An arginine on one of the target's strands stood out at this site, reached by side chains from two binder helices and by the binder's backbone. The target was an imm11 family protein from Gammaproteobacteria, and the binder was a 65-residue minibinder. All structures and changes in binding came from computer prediction, with nothing measured at the bench.

Target sequence: MNMYLLRVSEDYPEKLSLIYDHDASTDLTEFRKCHPVSETVTAKFSNRKKIDIEKLKRLDYIQSDGPPLISQRMAEVIKAHTDQVELSPASVMIDGQMLDGYFVLNILTKKPCFDLARSDYRPTIDGMPEYGLRFYHVHSLPEKCLEGASIVRAQESLGEIFVSSELGEALTRSKISGLSLLDAHHGVDVY

Starting binder: KKIRIDKNDKEAIRQFVKKLINLHAKEFKRDLKEKLEEVEEMSPKELQGFIVFYFGDPLPEKVFV

This is the structural model for those sequences.
């Protein structure tokens, strides 16, 4: 069994995307460090355009320009498999209505996940690889690279999240929506 | 370090973000114009969040002083 690359589903409805209030919320970088956030997390999400709230409530992994935003249902599946996450209540305001039961997911573990020799990437800024890499096609390492962790950020690209085969199957059995679980061992286009 | 931008200089940050978007214009496809327009209205924290989200975590720490 192979670990899964976890992403927002490709057909996620753009009109159900939320906006993170970067000025009034915890700095996005705090959720990429793979450490507990030292201060109380403030995470405010809202809509730019009118949203069908009932359609939004059917999603468990919510697309935004902020940290991972998940439903109570998805949070419970994750907590059943690991304590190496930090869940903080999120403030979700849709057309003046506050929605309860959403959390920011802070992943506390990072691991080497990419098989760089089989992956396609280039420096984000030509000639300056220390400023980061952009990946176009990713092959993941075998699941043993997780060393028993259920959910991690990829050390090579902290924006990428991997889950163990066991957690990925639990998410699928629970019909967690809004995400895709991709088999990156056989290659995935991530552009 | 070859790129240094004052973290308090909103316009310098905005121009850097616009440069990054244009360097990777093909990756934004039909969203290119919308993103360039959105960047014109962003605060310094929104601009830094944009960089982290679209271009990766090392850039703000490596670039802003």

That arginine was Arg134. The binder's first helix lay against it and the Thr124 loop, its third reached target Asp23, Leu28 and Asp65, and its fourth and N-terminal loop met target Tyr131. Each variant was built on and compared with the template, the best design up to that point.

## Variant 1

F16W, K45L and F53H together were predicted to weaken binding. In the first helix, Trp16 only grazed target Ile125, where phenylalanine had packed. In the third, Leu45 stayed against target His22 and Asp23 but offered the acid no positive charge. His53 hydrogen-bonded to the target's Ser64 backbone, evidently without rescuing the combination.

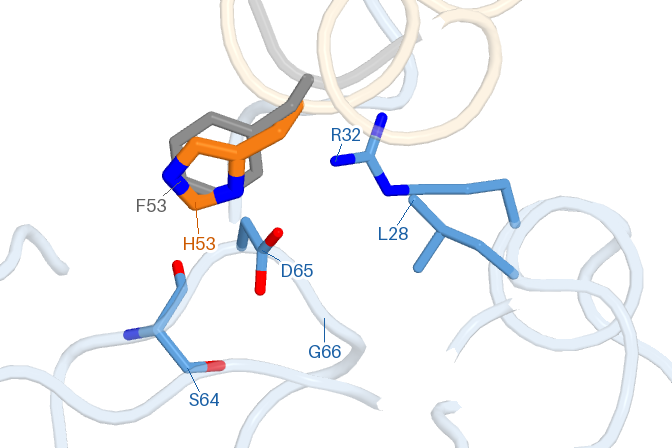
F53H near target Ser64 and Asp65, with the old side chain gray, the new one orange and target residues blue. Dashes in these pictures mark polar contacts in a single prediction; the text goes by what most predictions agree on, which may be fewer bonds.

## Variant 2

E27D alone was expected to enhance affinity. The shorter acid in the first helix kept the salt bridge to target Arg134 and the packing on Tyr191, while giving up Tyr136. With one fewer rotatable bond, aspartate may have paid less to hold that bridge. The variant became the template.

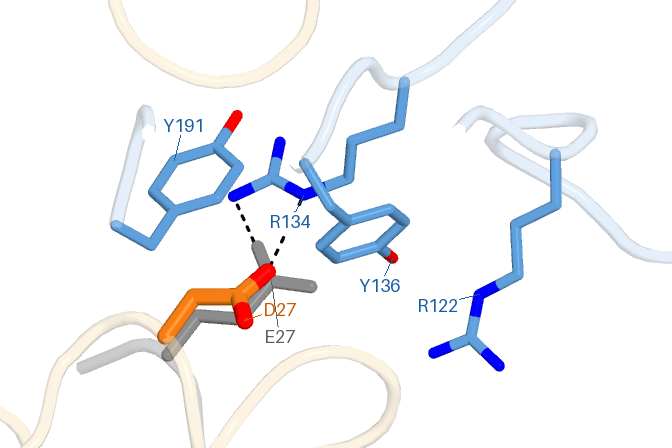
E27D beside target Arg134, Tyr136 and Tyr191.

## Variant 3

Predicted affinity fell steeply with Y54V, P58A and K62E. Val54 retained the backbone hydrogen bond to target Arg134, so the disruption may have centered on the fourth helix. There Ala58 met target Arg32, Glu62 lacked the lysine's contact with Tyr131, and binder Asp57 stopped packing on Arg32 and Leu158.

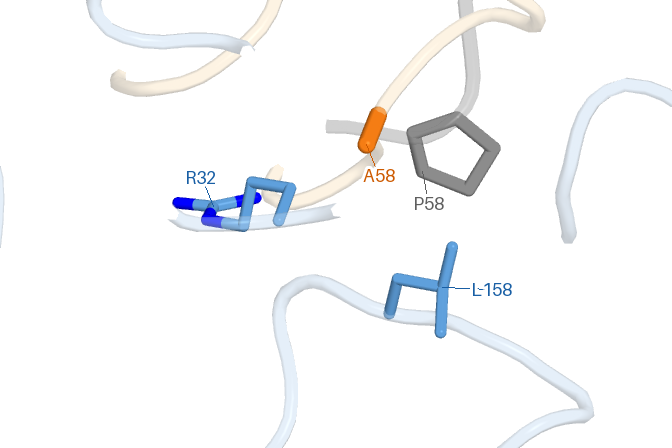
P58A near target Arg32 and Leu158, with the old binder laid onto the new pose.

## Variant 4

L20F, V52W and F55D made a variant far inferior by the score, with no reliable placement on the target. Binder Leu20 had rested on target Ile125, Val52 on Leu28, Thr29 and Arg32, and Phe55 on Thr124 and Arg134. Enlarging two of these while charging the third plausibly spoiled the fit.

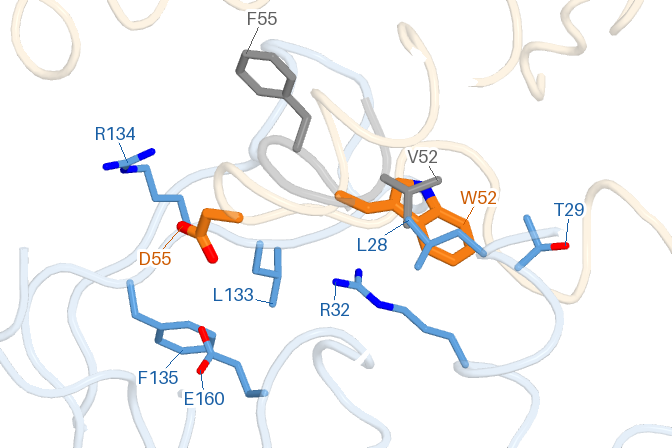
V52W and F55D with target Leu28, Thr29, Arg32 and Arg134.

## Variant 5

H24Y, E34R and E46Q left predicted affinity essentially unchanged, and the template stood. Tyr24 preserved the histidine's packing and its hydrogen bond to the target's Thr124 backbone, adding another to Pro123. Gln46 removed a like-charge pairing with target Asp23, but Arg34 created one with target Arg48, so the effects may have canceled.

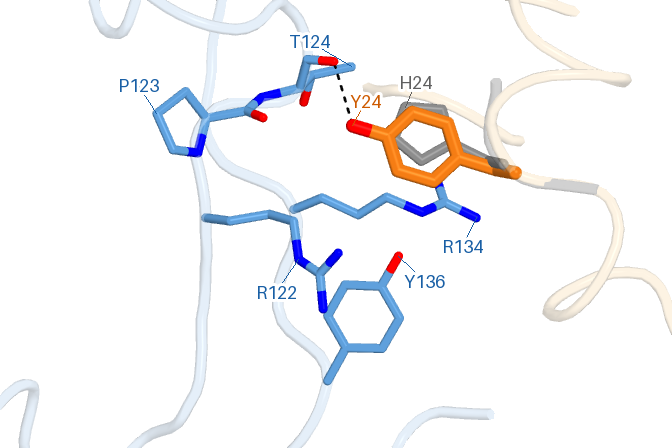
H24Y beside target Pro123, Thr124 and Arg134.

## Variant 6

The variant with E38D, F55I and D57E was predicted to bind much more weakly. Ile55 touched target Thr124 but no longer Arg134, and Glu57 left Arg32 and Leu158 for Tyr131. The binder shifted, and its Ile3 lost hold of Tyr131. Position 38 remained peripheral, making the other two swaps likelier causes.

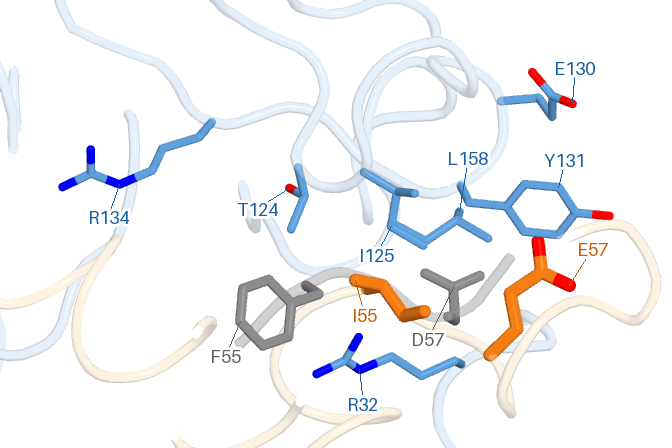
D57E and F55I with target Arg32, Thr124, Tyr131, Arg134 and Leu158.

## Variant 7

K1M, E46D and V52I had no appreciable effect on predicted affinity and were not kept. Met1 only skimmed target Met128, as lysine had, and Asp46 still placed an acid near target Asp23. Ile52 held target Leu28 while losing Thr29 and Arg32, suggesting that this position tolerated a slightly larger branched side chain.

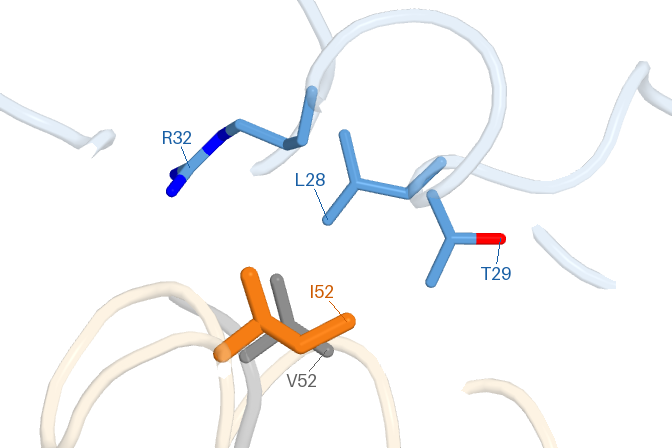
V52I beside target Leu28, Thr29 and Arg32.

## Variant 8

E41V alone was level with the template by the score and was not adopted. Neither glutamate nor valine at this second-helix position made lasting contact with the target, which probably explained the indifference.

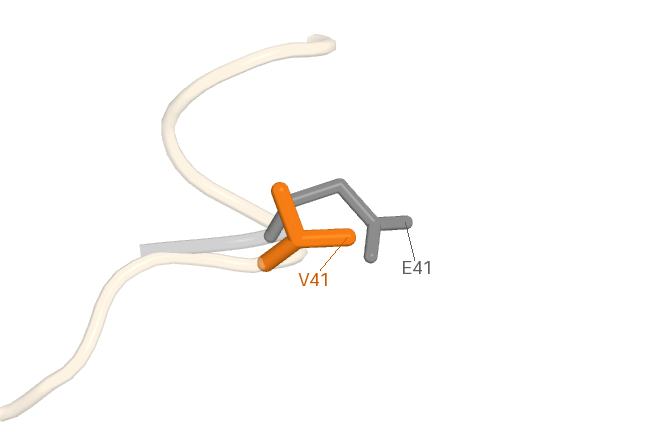
E41V, with no target residue close enough to draw.

## Variant 9

K1I, F16A and L23T were expected to reduce affinity greatly. None of the new side chains engaged the target steadily. The binder moved, its Leu20 leaving target Ile125 and its Ile3 leaving Tyr131. Shrinking two hydrophobic residues in the first helix may have undermined the binder's own packing as well.

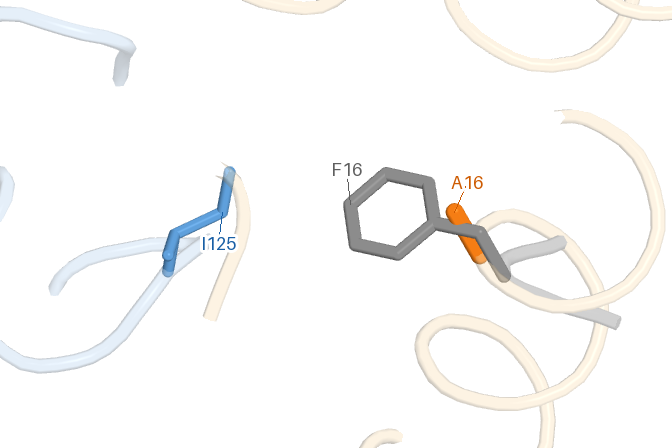
F16A near target Ile125.

## Variant 10

With F55L alone, predicted affinity dropped sharply. In the third helix, the phenylalanine had packed on target Thr124 and Arg134, whereas leucine lay on Thr124 and Ile125. Binder His24 also stopped packing on Arg134, though it gained a hydrogen bond there. A flat aromatic ring can lie along an arginine in a way that leucine cannot, a likely reason why this mild-looking swap cost so much.

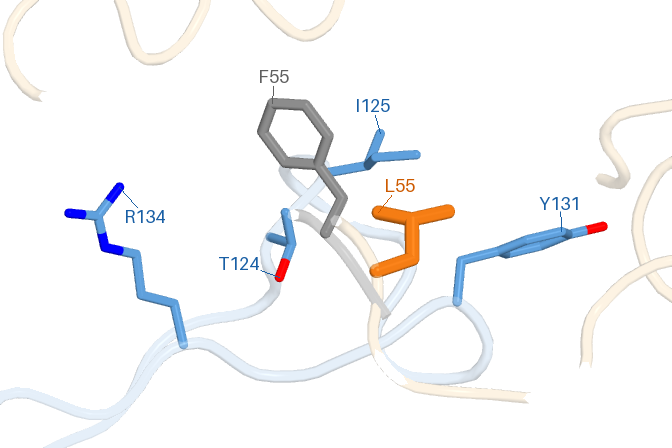
F55L among target Thr124, Ile125 and Arg134.

## Variant 11

H24F, E46G and L59Y gave much weaker predicted binding. Phe24 packed as histidine had but could not hydrogen-bond to the target's Thr124 backbone. The larger Tyr59 spread from target Tyr131 onto Thr124 and Ile125, perhaps crowding binder Phe55, which lost Arg134. Glycine may also have loosened the third helix.

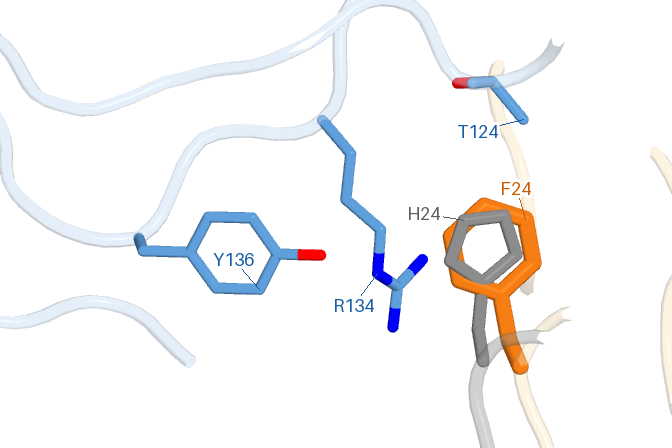
H24F beside target Thr124 and Arg134.

## Variant 12

K2F, S43R and V52Y ranked far below the template by the score, and no dependable complex emerged. Binder Ser43 had hydrogen-bonded to target Asp23 from a loop, and Val52 had nestled against target Leu28. As in variant 4, a large ring at position 52 may have been too bulky, though neither variant tested it alone.

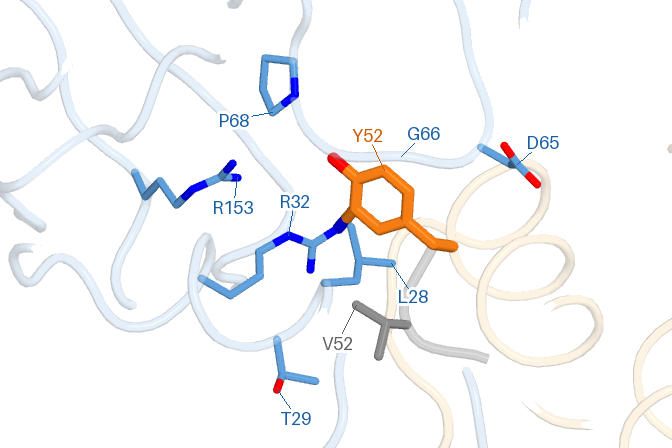
V52Y with target Leu28, Thr29, Arg32 and Asp65.

## Variant 13

Combining H24Y, E34R and F53R was predicted to tighten binding, and all three entered the template. Tyr24 kept the hydrogen bond to the target's Thr124 backbone, and Arg34 formed a salt bridge with target Glu14. Arg53 packed on target Leu28 and Asp65, bringing positive charge beside an acid. Binder Phe16 and Leu20 came off Ile125, so those contacts appeared dispensable. Variant 5 had shared the first two swaps, which hinted at a role for Arg53, but it had also carried E46Q.

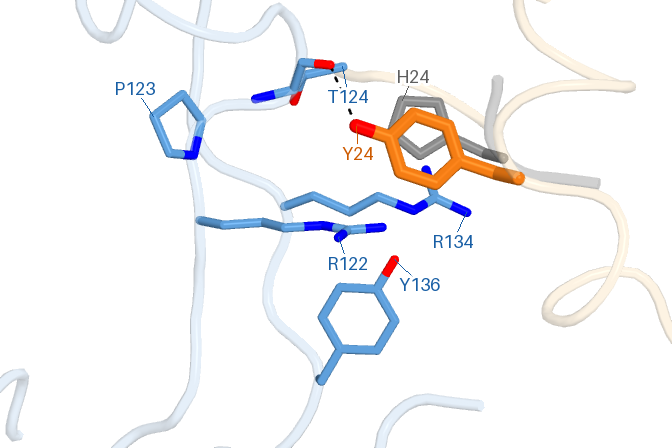
H24Y with target Thr124, Arg134 and Tyr136.

## Variant 14

A large fall in predicted affinity followed Y54F, F55M and L59I. Phe54 lacked the backbone hydrogen bond to target Arg134, and Met55 left that arginine for Thr124, Ile125 and Tyr131, echoing the leucine swap. Ile59 scarcely reached Tyr131, and binder Asp27 lost target Tyr136 and Tyr191.

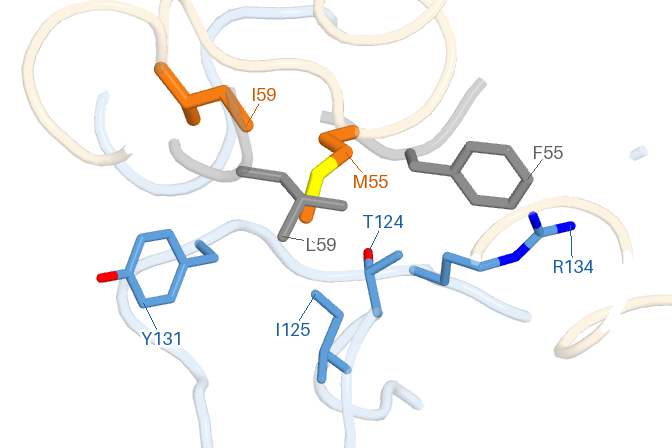
F55M and L59I with target Thr124, Ile125, Tyr131 and Arg134.

## Variant 15

Y24L, K45R and Y54R were expected to reduce affinity substantially. Arg45 gained a salt bridge to the target's Asp27 and hydrogen bonds to its His22 and Ser25 backbone. Losses elsewhere apparently outweighed these: Leu24 no longer engaged target Thr124, Arg54 set a like charge beside Arg134, and binder Phe55 came away from that arginine.

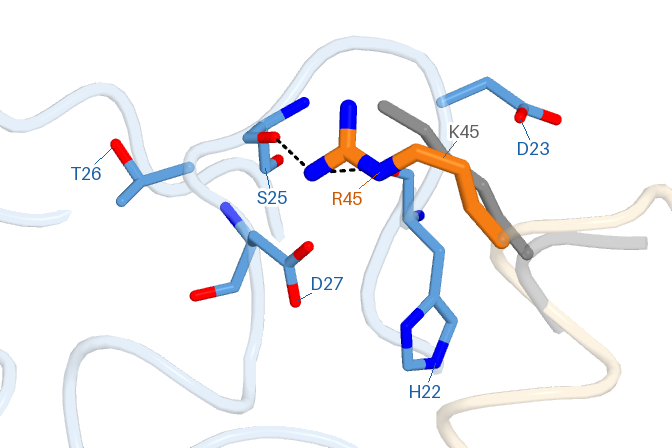
K45R near target His22, Asp23, Ser25 and Asp27.

## Variant 16

Predicted affinity rose with E41V, P58T and P60A, which were carried forward. Thr58 packed on target Tyr131 and Gly132 just as proline had, while Val41 and Ala60 stayed off the target, so the contacts did not explain the gain. E41V had been neutral on an earlier template, and removing two prolines may have let the fourth helix settle better.

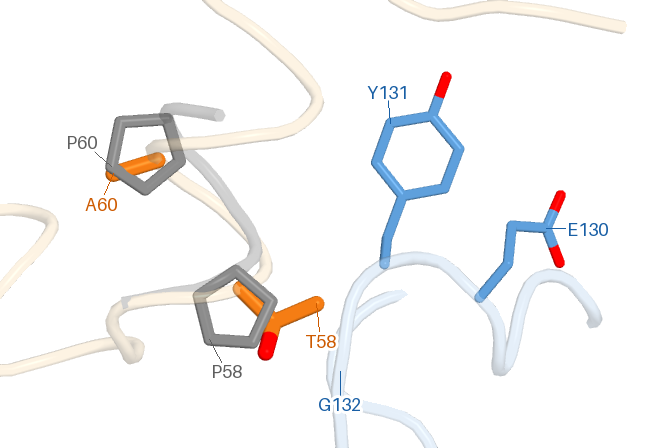
P58T and P60A near target Glu130, Tyr131 and Gly132.

## Variant 17

The K2L, L23F and R53Q variant was inferior by the score. Leu2 remained marginal, and Phe23 lost the leucine's light touch on target Thr124. Gln53 still packed on target Leu28 and Asp65 but carried no charge to complement the acid. Binder Asp27 also traded its salt bridge with Arg134 for one with Arg122, leaving the cause uncertain.

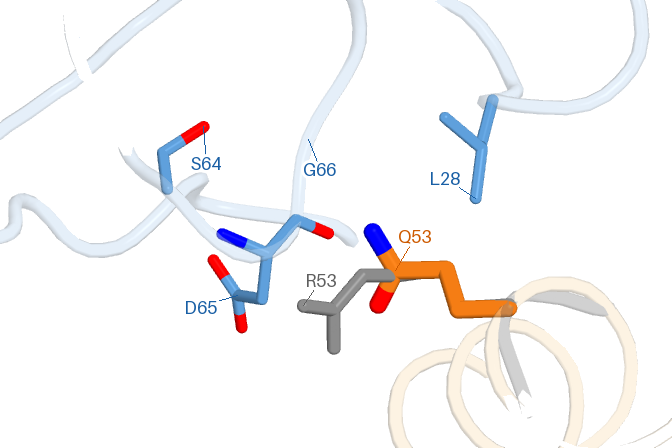
R53Q beside target Leu28, Ser64 and Asp65.

## Variant 18

With I3M, D27W and R34K, the binder was predicted to bind more weakly. Met3 reproduced the contacts with target Ile125, Met128 and Tyr131, and Lys34 kept the salt bridge to Glu14. Trp27 packed on target Tyr136 and Tyr191 but forfeited the bridge to Arg134 and the hydrogen bond to Tyr136, the most plausible source of the decline.

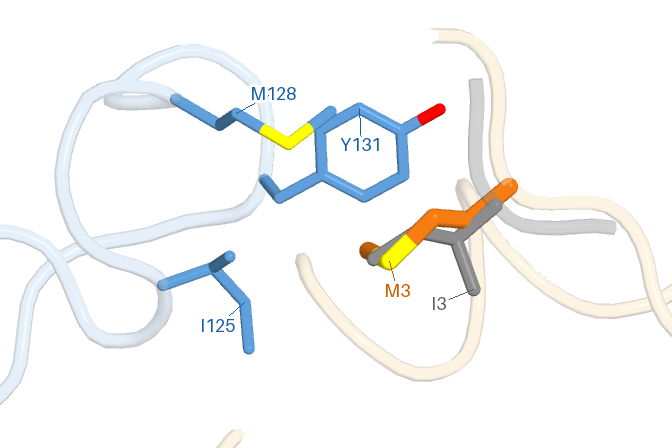
I3M against target Ile125, Met128 and Tyr131.

## Final design

Variant 16 was the best overall, carrying H24Y, E27D, E34R, E41V, F53R, P58T and P60A. Its interface was modelled with confidence, and its predicted affinity was far above that of the starting binder.

Final binder: KKIRIDKNDKEAIRQFVKKLINLYAKDFKRDLKRKLEEVEVMSPKELQGFIVRYFGDTLAEKVFV

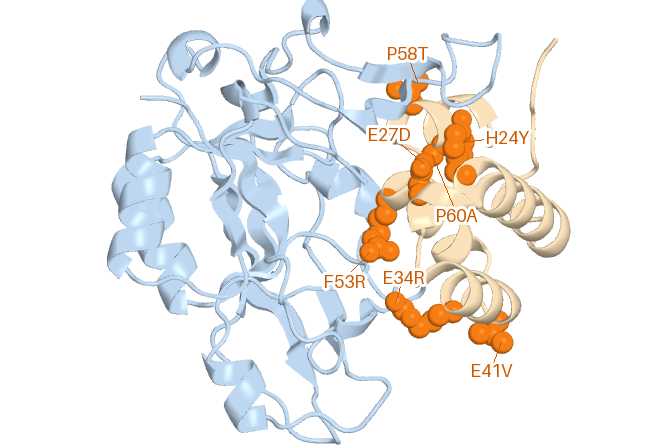
The final complex, with the target pale blue, the binder pale orange and side chains that differ from the start as orange spheres.

## What the predictions favored

The predictions favored surrounding target Arg134 with phenylalanine at binder position 55 and a short acid at 27, the two preferences supported by single swaps. Grouped swaps suggested a ring able to hydrogen-bond at 24, such as tyrosine or histidine, and keeping Tyr54, whose backbone bonded to the arginine.

Around target Tyr131, the best design used hydrophobic Ile3, Leu59 and Val63, along with Thr58 and Lys62. Target Leu28 suited a compact branched residue at 52. Complementary charges lined the rest: binder Arg34 by target Glu14, Lys45 by the target's Asp23 and Asp27, Arg53 by Asp65, and Asp57 by Arg32.

The clearest thing to avoid was losing the ring at 55. Large aromatics at 52, purely hydrophobic residues at 24 or 27, and positive charge at 54 also accompanied weaker predicted binding, though always alongside other swaps.